Researcher: The target is shikimate kinase from Paucidesulfovibrio: MRRTNIDADQVKKVEVEEPDQTRVYNGGPGEPAVRSAGKSVFFIGPEGSGRREVGRILAARLKLGFVEIADAAALQSALDGDRVVASVDKELLQDEALASTLNAGGVVFYTMAGVQAVAEARGLVVDEECKRRIFAEIDEWEPVFMRMLHFLLPGGLSAEATAASAADKLYMVR

The starting minibinder is: METESLETLRDLLREEVRDRYGDTPTEEEVERVERFMIINADSLDAAKQRRVIRTFAKVIQRAKEAAR

Backbone model:
């Protein structure tokens, strides 16, 4: 078996069928199909990814409260209480039991962001050292996100466009 | 539109795990990652596909290390 390395940075996109409106495809690997009706909505990502801003906009669109979750008790309260939109501090997600509970009980969006966008959102001078540190942080945390999220939200859009995308996905899986 | 075989996504993951970690993902792991990539296809350009595959290869490796 042979890999070509002639254009190592040139990666061909693997084309897949457009997801239809089937509800059975929206869960994570090995999870039941996700449904959004009655479930709170959670945004995860590193600081500067836009998770709070997108979350606030979505909350306003859905006429739900917005909360920021920084500890396990607040997370459990959000899952047990009236429907909300929330941001979740990423450090909570290292606990695999909490992450599993959140995946089962809510709809989880990861606001993907590039290194440049994160640096700018943090108000940093964007030099090579800054980029290396942010890349290392994303590289460290993204595996934690990927094992438990339901949907990716692409970077490079306004917070309003990103929230609209999240709303569309919630509608698809209602 | 003509789509690539889902086996191509599987091949990308298998190659990444082999090349970075000298290992082979289980068929269950391959199927889980493939489903994730299909569900999120509208959010993934080619660069993001590769980033996500690299990240899942790391997830798989960390799970093997945790099992000791």
């Amino acid at each position: 078996m042979r890999r070509t390395n002639i254009d190592a940075d040139q990666v061909k996109k693997v084309e897949v069928e457009e997801p239809d409106q089937t509800r059975v495809y929206n869960g994570g690997p090995g999870e039941p199909a996700v449904r959004s009706a009655g479930k709170s909505v959670f945004f995860i990502g590193p600081e500067g990814s836009g998770r709070r801003e997108v979350g606030r906009i979505l909350a306003a669109r859905l006429k739900l409260g917005f909360v920021e979750i920084a500890d396990a008790a607040a997370l459990q309260s959000a899952l047990d209480g009236d429907r909300v939109v929330a941001s979740v501090d990423k450090e909570l997600l290292q606990d695999e039991a909490l992450a599993s509970t959140l995946n089962a009980g809510g709809v989880v969006f990861y606001t993907m962001a590039g290194v440049q966008a994160v640096a700018e959102a943090r108000g940093l001078v964007v030099d090579e050292e800054c980029k290396r540190r942010i890349f290392a942080e994303i590289d460290e945390w993204e595996p934690v996100f990927m094992r438990m999220l339901h949907f990716l939200l692409p970077g490079g859009l306004s917070a309003e466009a990103t929230a609209a995308s999240a709303a569309d996905k919630l509608y698809m899986v209602r | 539109m003509e789509t690539e075989s889902l086996e191509t996504l599987r091949d990308l993951l298998r190659e990444e795990v082999r090349d970075r970690y000298g290992d082979t993902p289980t068929e269950e792991e391959v199927e889980r990652v493939e489903r994730f990539m299909i569900i999120n296809a509208d959010s993934l350009d080619a660069a993001k596909q590769r980033r996500v595959i690299r990240t899942f290869a790391k997830v798989i490796q960390r799970a093997k290390e945790a099992a000791r």

Modeller: Every structure and outcome here is predicted, and none comes from measurement.

Researcher: Binder N40, in helix 2, lies against target F151 and L152 and hydrogen-bonds to the L152 backbone. Is N40F an upgrade?

Modeller: Yes, a predicted upgrade, and it becomes the incumbent. The ring meets target Y25, F151 and L152, and binder R32 gains hydrogen bonds to the backbone of target N26 to G28. These may outweigh the lost bonds to L152 and the lost salt bridge from binder D42 to target K169.

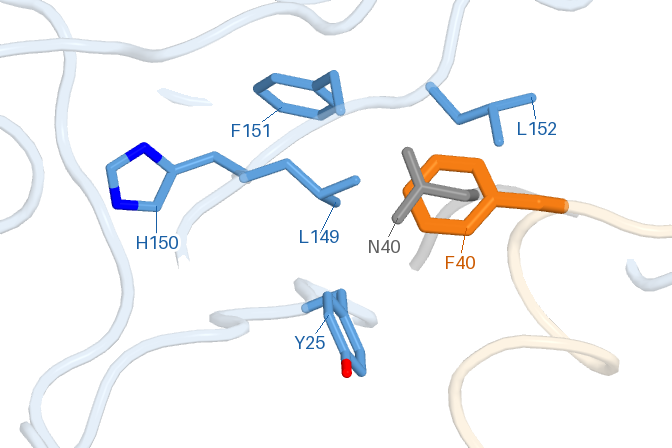
N40F near target Y25, F151 and L152, with the old side chain gray, the new one orange and target residues blue. In every panel, a dashed line is a polar contact in that particular model; a bond that most other predictions lack is treated as absent in the text.

Researcher: Binder R35 has no steady contact, F40 has that aromatic patch, and T55, in helix 3, touches target E142, P143 and M146, hydrogen-bonding to E142. Would R35K/F40N/T55A bind weaker than the incumbent, or stronger?

Modeller: Stronger, the prediction says, so this mutant takes over. Binder N40 and S43 again bond to the target L152 backbone and D42 regains target K169, while the R32 bonds disappear. Binder A55 rests on target E142 and P143, and K35 stays free. With N40 restored, the gain over the start belongs to R35K/T55A, though neither is isolated.

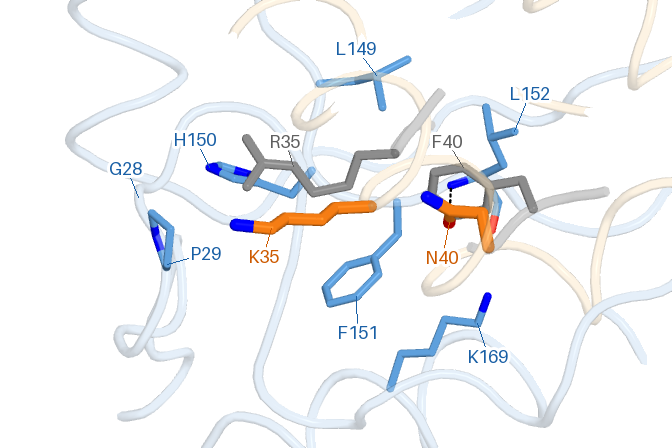
F40N and R35K with target P29, F151, L152 and K169.

Researcher: Binder I38 touches target P19, and R62 grazes target E140, P143 and V144. Binder R51, in helix 3, lies along target M112 and I138, bonds to the A113 backbone and pairs with E142. Weaker or stronger: the binder with I38L/R51V/R62M?

Modeller: Much weaker, as modelled. Binder L38 loses contact, M62 skims target P143 and R147, and V51 hardly reaches target E142. Valine lacks arginine's length and charge, a plausible cause, though the other substitutions may contribute.

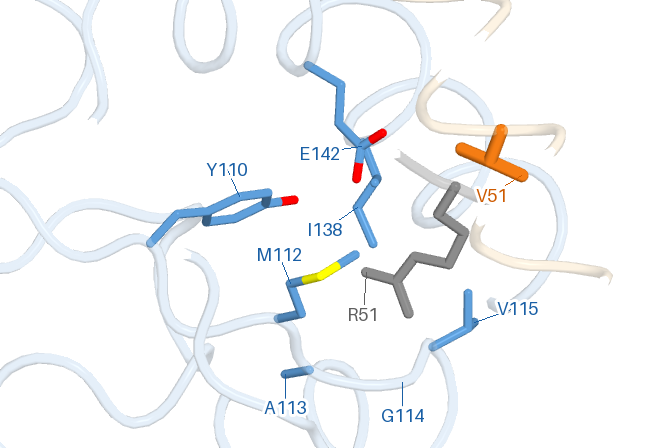
R51V with target M112, A113, I138 and E142.

Researcher: Binder N40 and S43, in helix 2, both bond to the target L152 backbone. S43 also touches target L153 and P154 and bonds to K169, while binder R62 is peripheral. N40Y/S43M/R62L: keep or toss, binding-wise?

Modeller: Toss; predicted binding worsens greatly. The binder cannot be placed reliably, so its new contacts are unknown. Bulky replacements for small polar residues may spoil the fit along the target's strand.

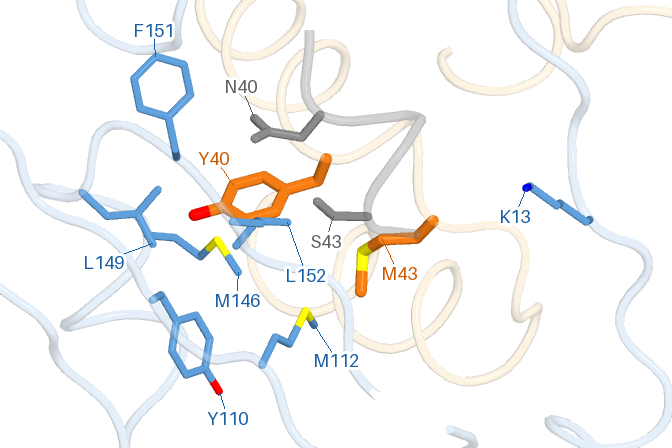
S43M and N40Y laid onto the earlier design's pose, with target M112, F151 and L152.

Researcher: Binder D42 pairs with target K169, and binder loop residue L44 touches target L152 and bonds through its backbone to K13. Is D42N/L44H better, worse or the same as the incumbent?

Modeller: Far worse, by prediction. Neutral N42 loses the salt bridge. Binder H44 meets target L152 and P154, but S43 loses its hold on L152. Either the missing charge or the disturbed fit at the strand could be responsible.

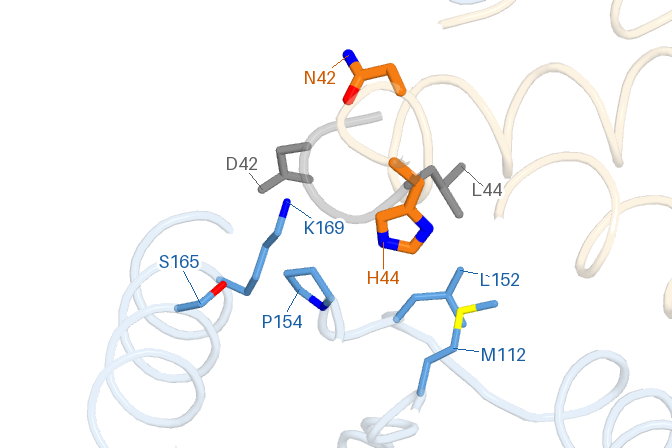
L44H and D42N with target L152, P154 and K169.

Researcher: Binder R32, in helix 2, has no steady partner, whereas S43 bonds to target L152 and K169. True or false: R32Y/S43G makes the binder weaker.

Modeller: True, it is predicted to weaken. Binder Y32 reaches target G28 and P29, bonding to the G28 backbone, but G43 only brushes target P154, and the D42 salt bridge goes. Glycine has no hydroxyl and favors helices less, which may cost more than tyrosine adds.

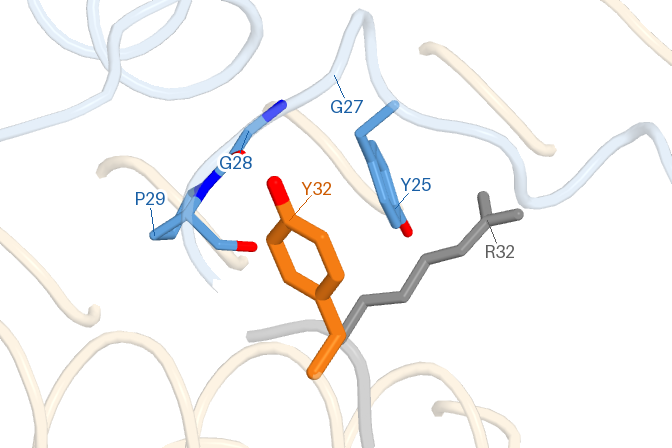
R32Y with target Y25, G28 and P29.

Researcher: Binder L9, in helix 1, touches target V14 and V16, and A46, in helix 3, touches target V11 to K13. Is L9Q/A46S an upgrade?

Modeller: No, more of a predicted sidegrade, so the incumbent stays. Neither new residue holds a contact, and binder L44 and Q49 lose their bonds to target K13 and V14. This suggests that the target's N-terminal loop contributes little.

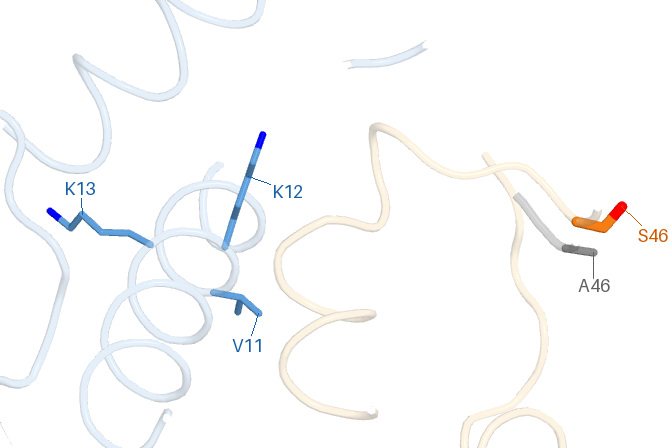
A46S with target V11, K12 and K13.

Researcher: Neither binder E4, in the opening loop, nor R32 touches the target steadily. Would E4Y/R32Q bind weaker than the incumbent, or stronger?

Modeller: Stronger, as computed, and both substitutions carry forward. Binder Y4 grazes target V11, and Q32 grazes target V24 and Y25, while other contacts with target V11, K13 and V14 fall away. Such faint contacts do not explain the gain.

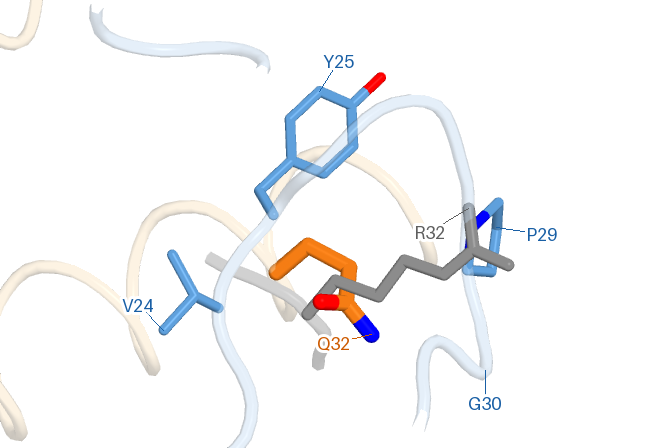
R32Q with target V24, Y25 and P29.

Researcher: Binder I38 now brushes target V16, V52 touches target M112, and R51 holds target M112, A113, I138 and E142. Weaker or stronger: the binder with I38T/R51I/V52I?

Modeller: Far weaker in the prediction. Binder T38 has no partner, I52 moves to target M146, and I51 scarcely meets target E142. Binder K48 also loses its bond to the target M112 backbone. Both mutants lacking R51 fare badly, suggesting that a branched hydrocarbon cannot replace its polar reach, although neither changes it alone.

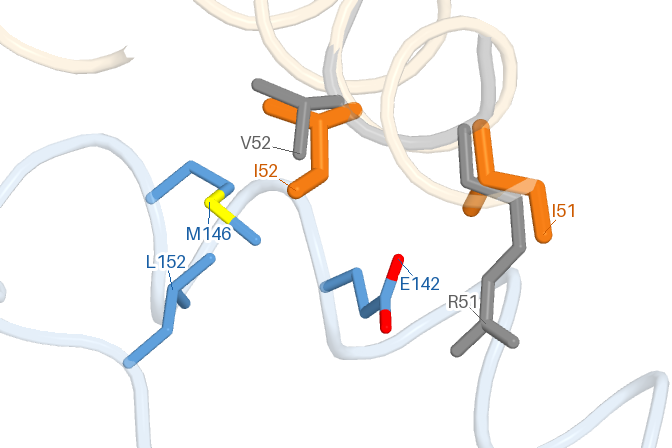
R51I and V52I with target E142, M146 and L152, the old binder laid onto the new pose.

Researcher: Binder E29, in helix 2, makes no lasting contact. E29L: keep or toss?

Modeller: Either; predicted binding is about the same, and E29 stays. Leucine settles against target V24, and binder Q32 gains contact with target R23 and a bond to the V24 backbone. This loop may be too exposed or flexible to reward extra contact.

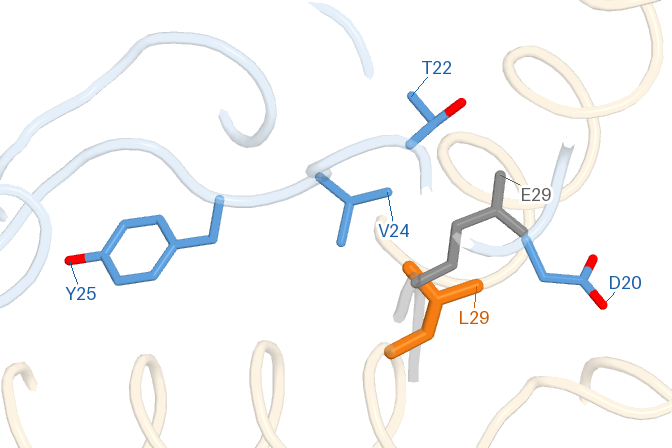
E29L with target T22, V24 and Y25.

Researcher: At that same unengaged glutamate, is E29P better, worse or the same as the incumbent?

Modeller: About the same, by prediction, and it is not adopted. Proline touches target T22 and V24, and binder I60 also reaches V24. As with leucine, nonpolar contact here seems to bring no net benefit.

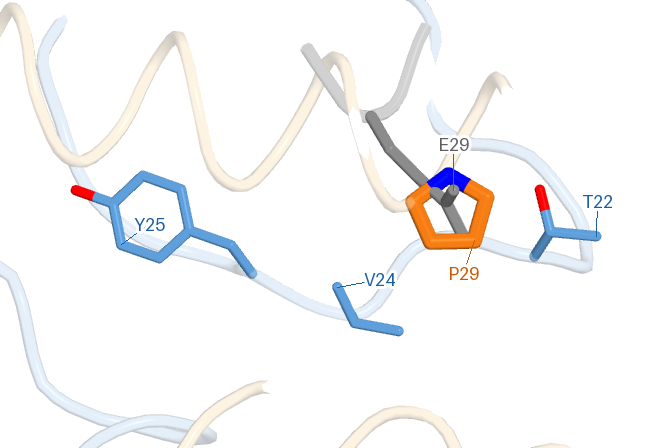
E29P with target T22, V24 and Y25.

Researcher: Binder E15, in helix 1, has no regular target partner. True or false: E15K makes the binder weaker.

Modeller: False; its predicted binding barely shifts, and the incumbent stands. The pose moves, but lysine finds no partner either, which probably explains why the charge reversal is tolerated.

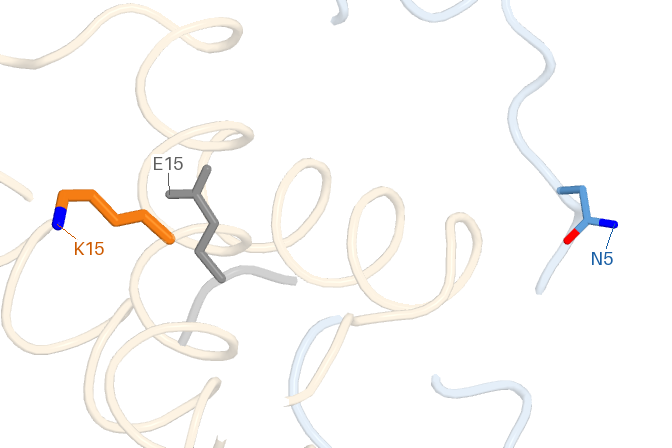
E15K with target N5.

Researcher: Binder M1 and E16 make no steady contact, while I39, in helix 2, rests against target F151. Is M1W/E16V/I39F an upgrade?

Modeller: No, a predicted downgrade. Binder W1 and V16 remain unengaged and F39 still meets target F151, but K48 loses its bond to target M112. The larger ring may displace the binder, though the contacts do not single out a cause.

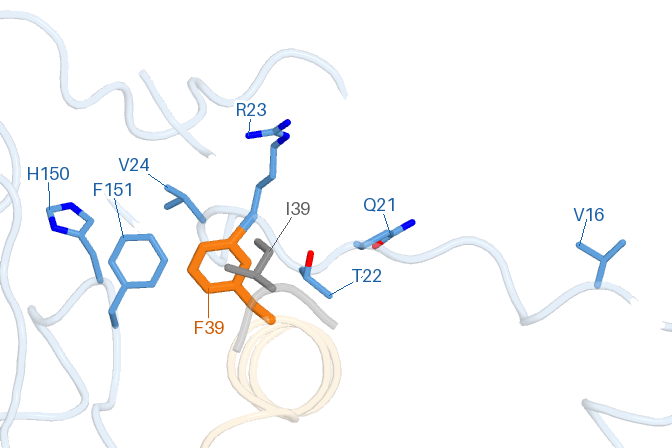
I39F with target V24, H150 and F151.

Researcher: Binder N40 touches target F151 and bonds to L152, L44 also touches L152, and A55 sits against target E142 and P143. Would N40L/L44Y/A55F bind weaker than the incumbent, or stronger?

Modeller: Much weaker is the expectation, with no dependable placement to read contacts from. Leucine cannot make asparagine's side-chain hydrogen bond, but N40F gives that up too and improves on the start. Crowding by the rings at binder positions 44 and 55 is therefore a reasonable suspicion.

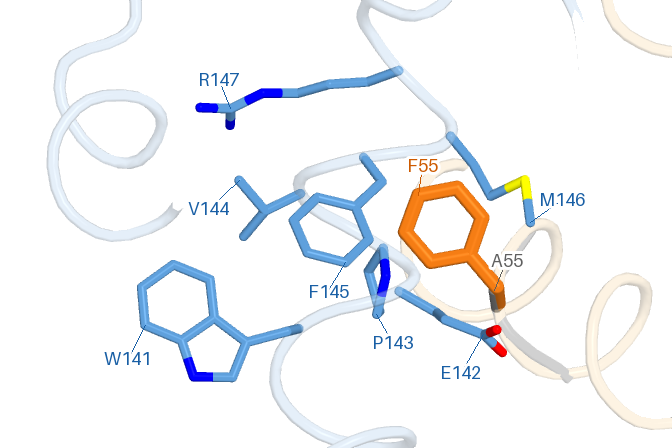
A55F laid onto the earlier design's pose, with target E142, P143 and M146.

Researcher: Binder R20 skims target D139, A41 touches target V14, and S43 bonds to target L152 and K169. Weaker or stronger: the binder with R20Y/A41H/S43D?

Modeller: Far weaker, as modelled. Binder Y20 and H41 hold no contacts. D43 touches target P154 and pairs with K169, but no longer bonds to L152, and binder D42 loses its own salt bridge. Binder K48 and R51 lose contacts too. The new charge pair seems merely to replace the old one at the expense of the strand.

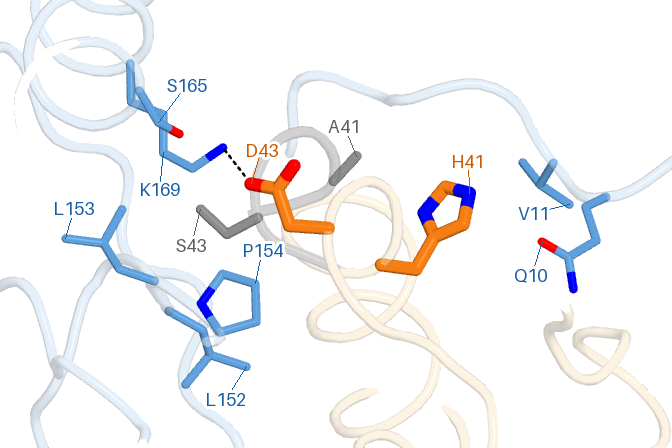
S43D and A41H with target V11, L152, P154 and K169.

Researcher: Binder T3 brushes target V11 and K12, L12 has no steady partner, and A55 lies against target E142 and P143. T3R/L12V/A55E: keep or toss?

Modeller: Toss; computed binding worsens sharply. The binder's new R3 comes near the target's own R3, and V12 is unengaged. Binder E55 meets target P143 and M146, and K48 pairs with target E142, but F36 loses target M146 and S43 its bond to target L152. Repulsion between the arginines, or a long acidic residue near E142, may drive the rearrangement.

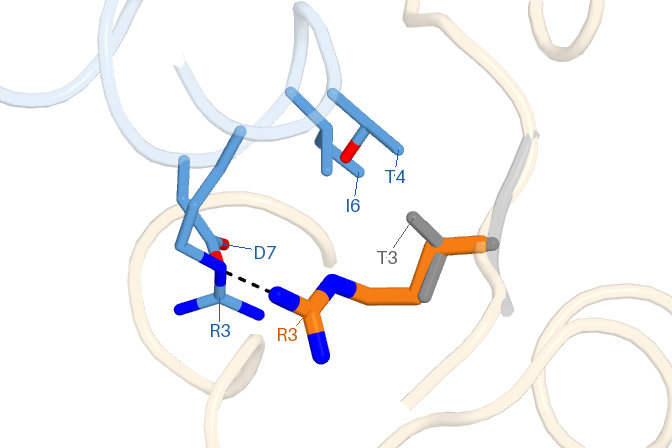
T3R with target R3, T4 and D7, the old binder laid onto the new pose.

Researcher: Binder L6, in helix 1, grazes target V14, while in helix 2 A41 rests on V14 and E28 is free. Is L6P/E28A/A41I better, worse or the same as the incumbent?

Modeller: Far worse, by prediction. None of the new residues holds a contact, binder K48 loses its bond to target M112, and R51 leaves target I138. Proline may distort helix 1, or isoleucine may not fit where alanine does.

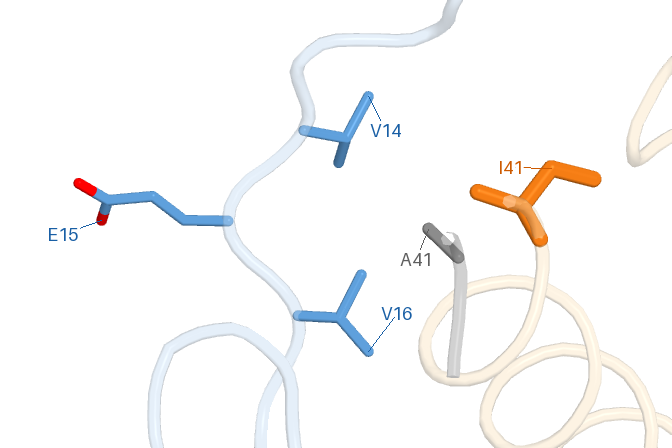
A41I with target V14, E15 and V16.

Researcher: Which design comes out best overall?

Modeller: The one carrying E4Y/R32Q/R35K/T55A, predicted to bind far better than the start, with a confidently modelled interface: METYSLETLRDLLREEVRDRYGDTPTEEEVEQVEKFMIINADSLDAAKQRRVIRAFAKVIQRAKEAAR

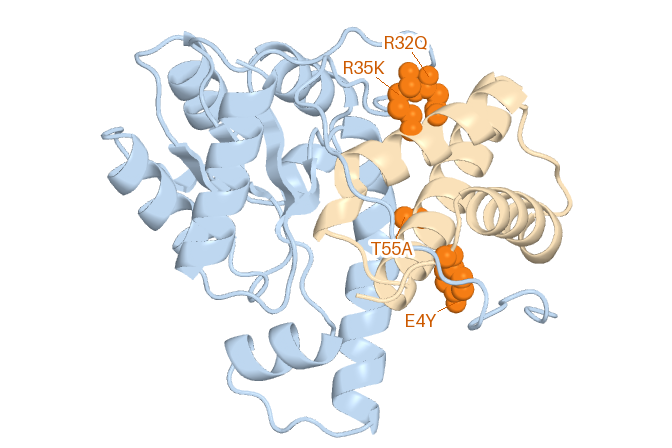
The final complex, with the target pale blue, the binder pale orange and side chains that differ from the start as orange spheres.

Researcher: What does this target want from a binder?

Modeller: In helix 2, the predictions favor small polar side chains, N40 and S43, that bond to the target L152 backbone, and acidic D42 facing target K169. Position 40 also accepts phenylalanine in a shifted pose. Around them, hydrophobic binder F36, I39, L44 and F56 cover target M146, L149, F151, L152 and Y25.

In helix 3, they favor long basic residues: K48 at the target M112 backbone, R51 at target A113 and E142, and R54 at target D139. Small A55 and nonpolar V59 fit against the target helix around P143.

They disfavor mutants that remove R51, replace S43, neutralize D42, put large residues at position 55, bring like charges together or put proline in helix 1, though each warning is inferred from combined substitutions. Extra contact around target V24 brings no predicted gain by itself, and losing contact with target V11 to V16 need not cost anything.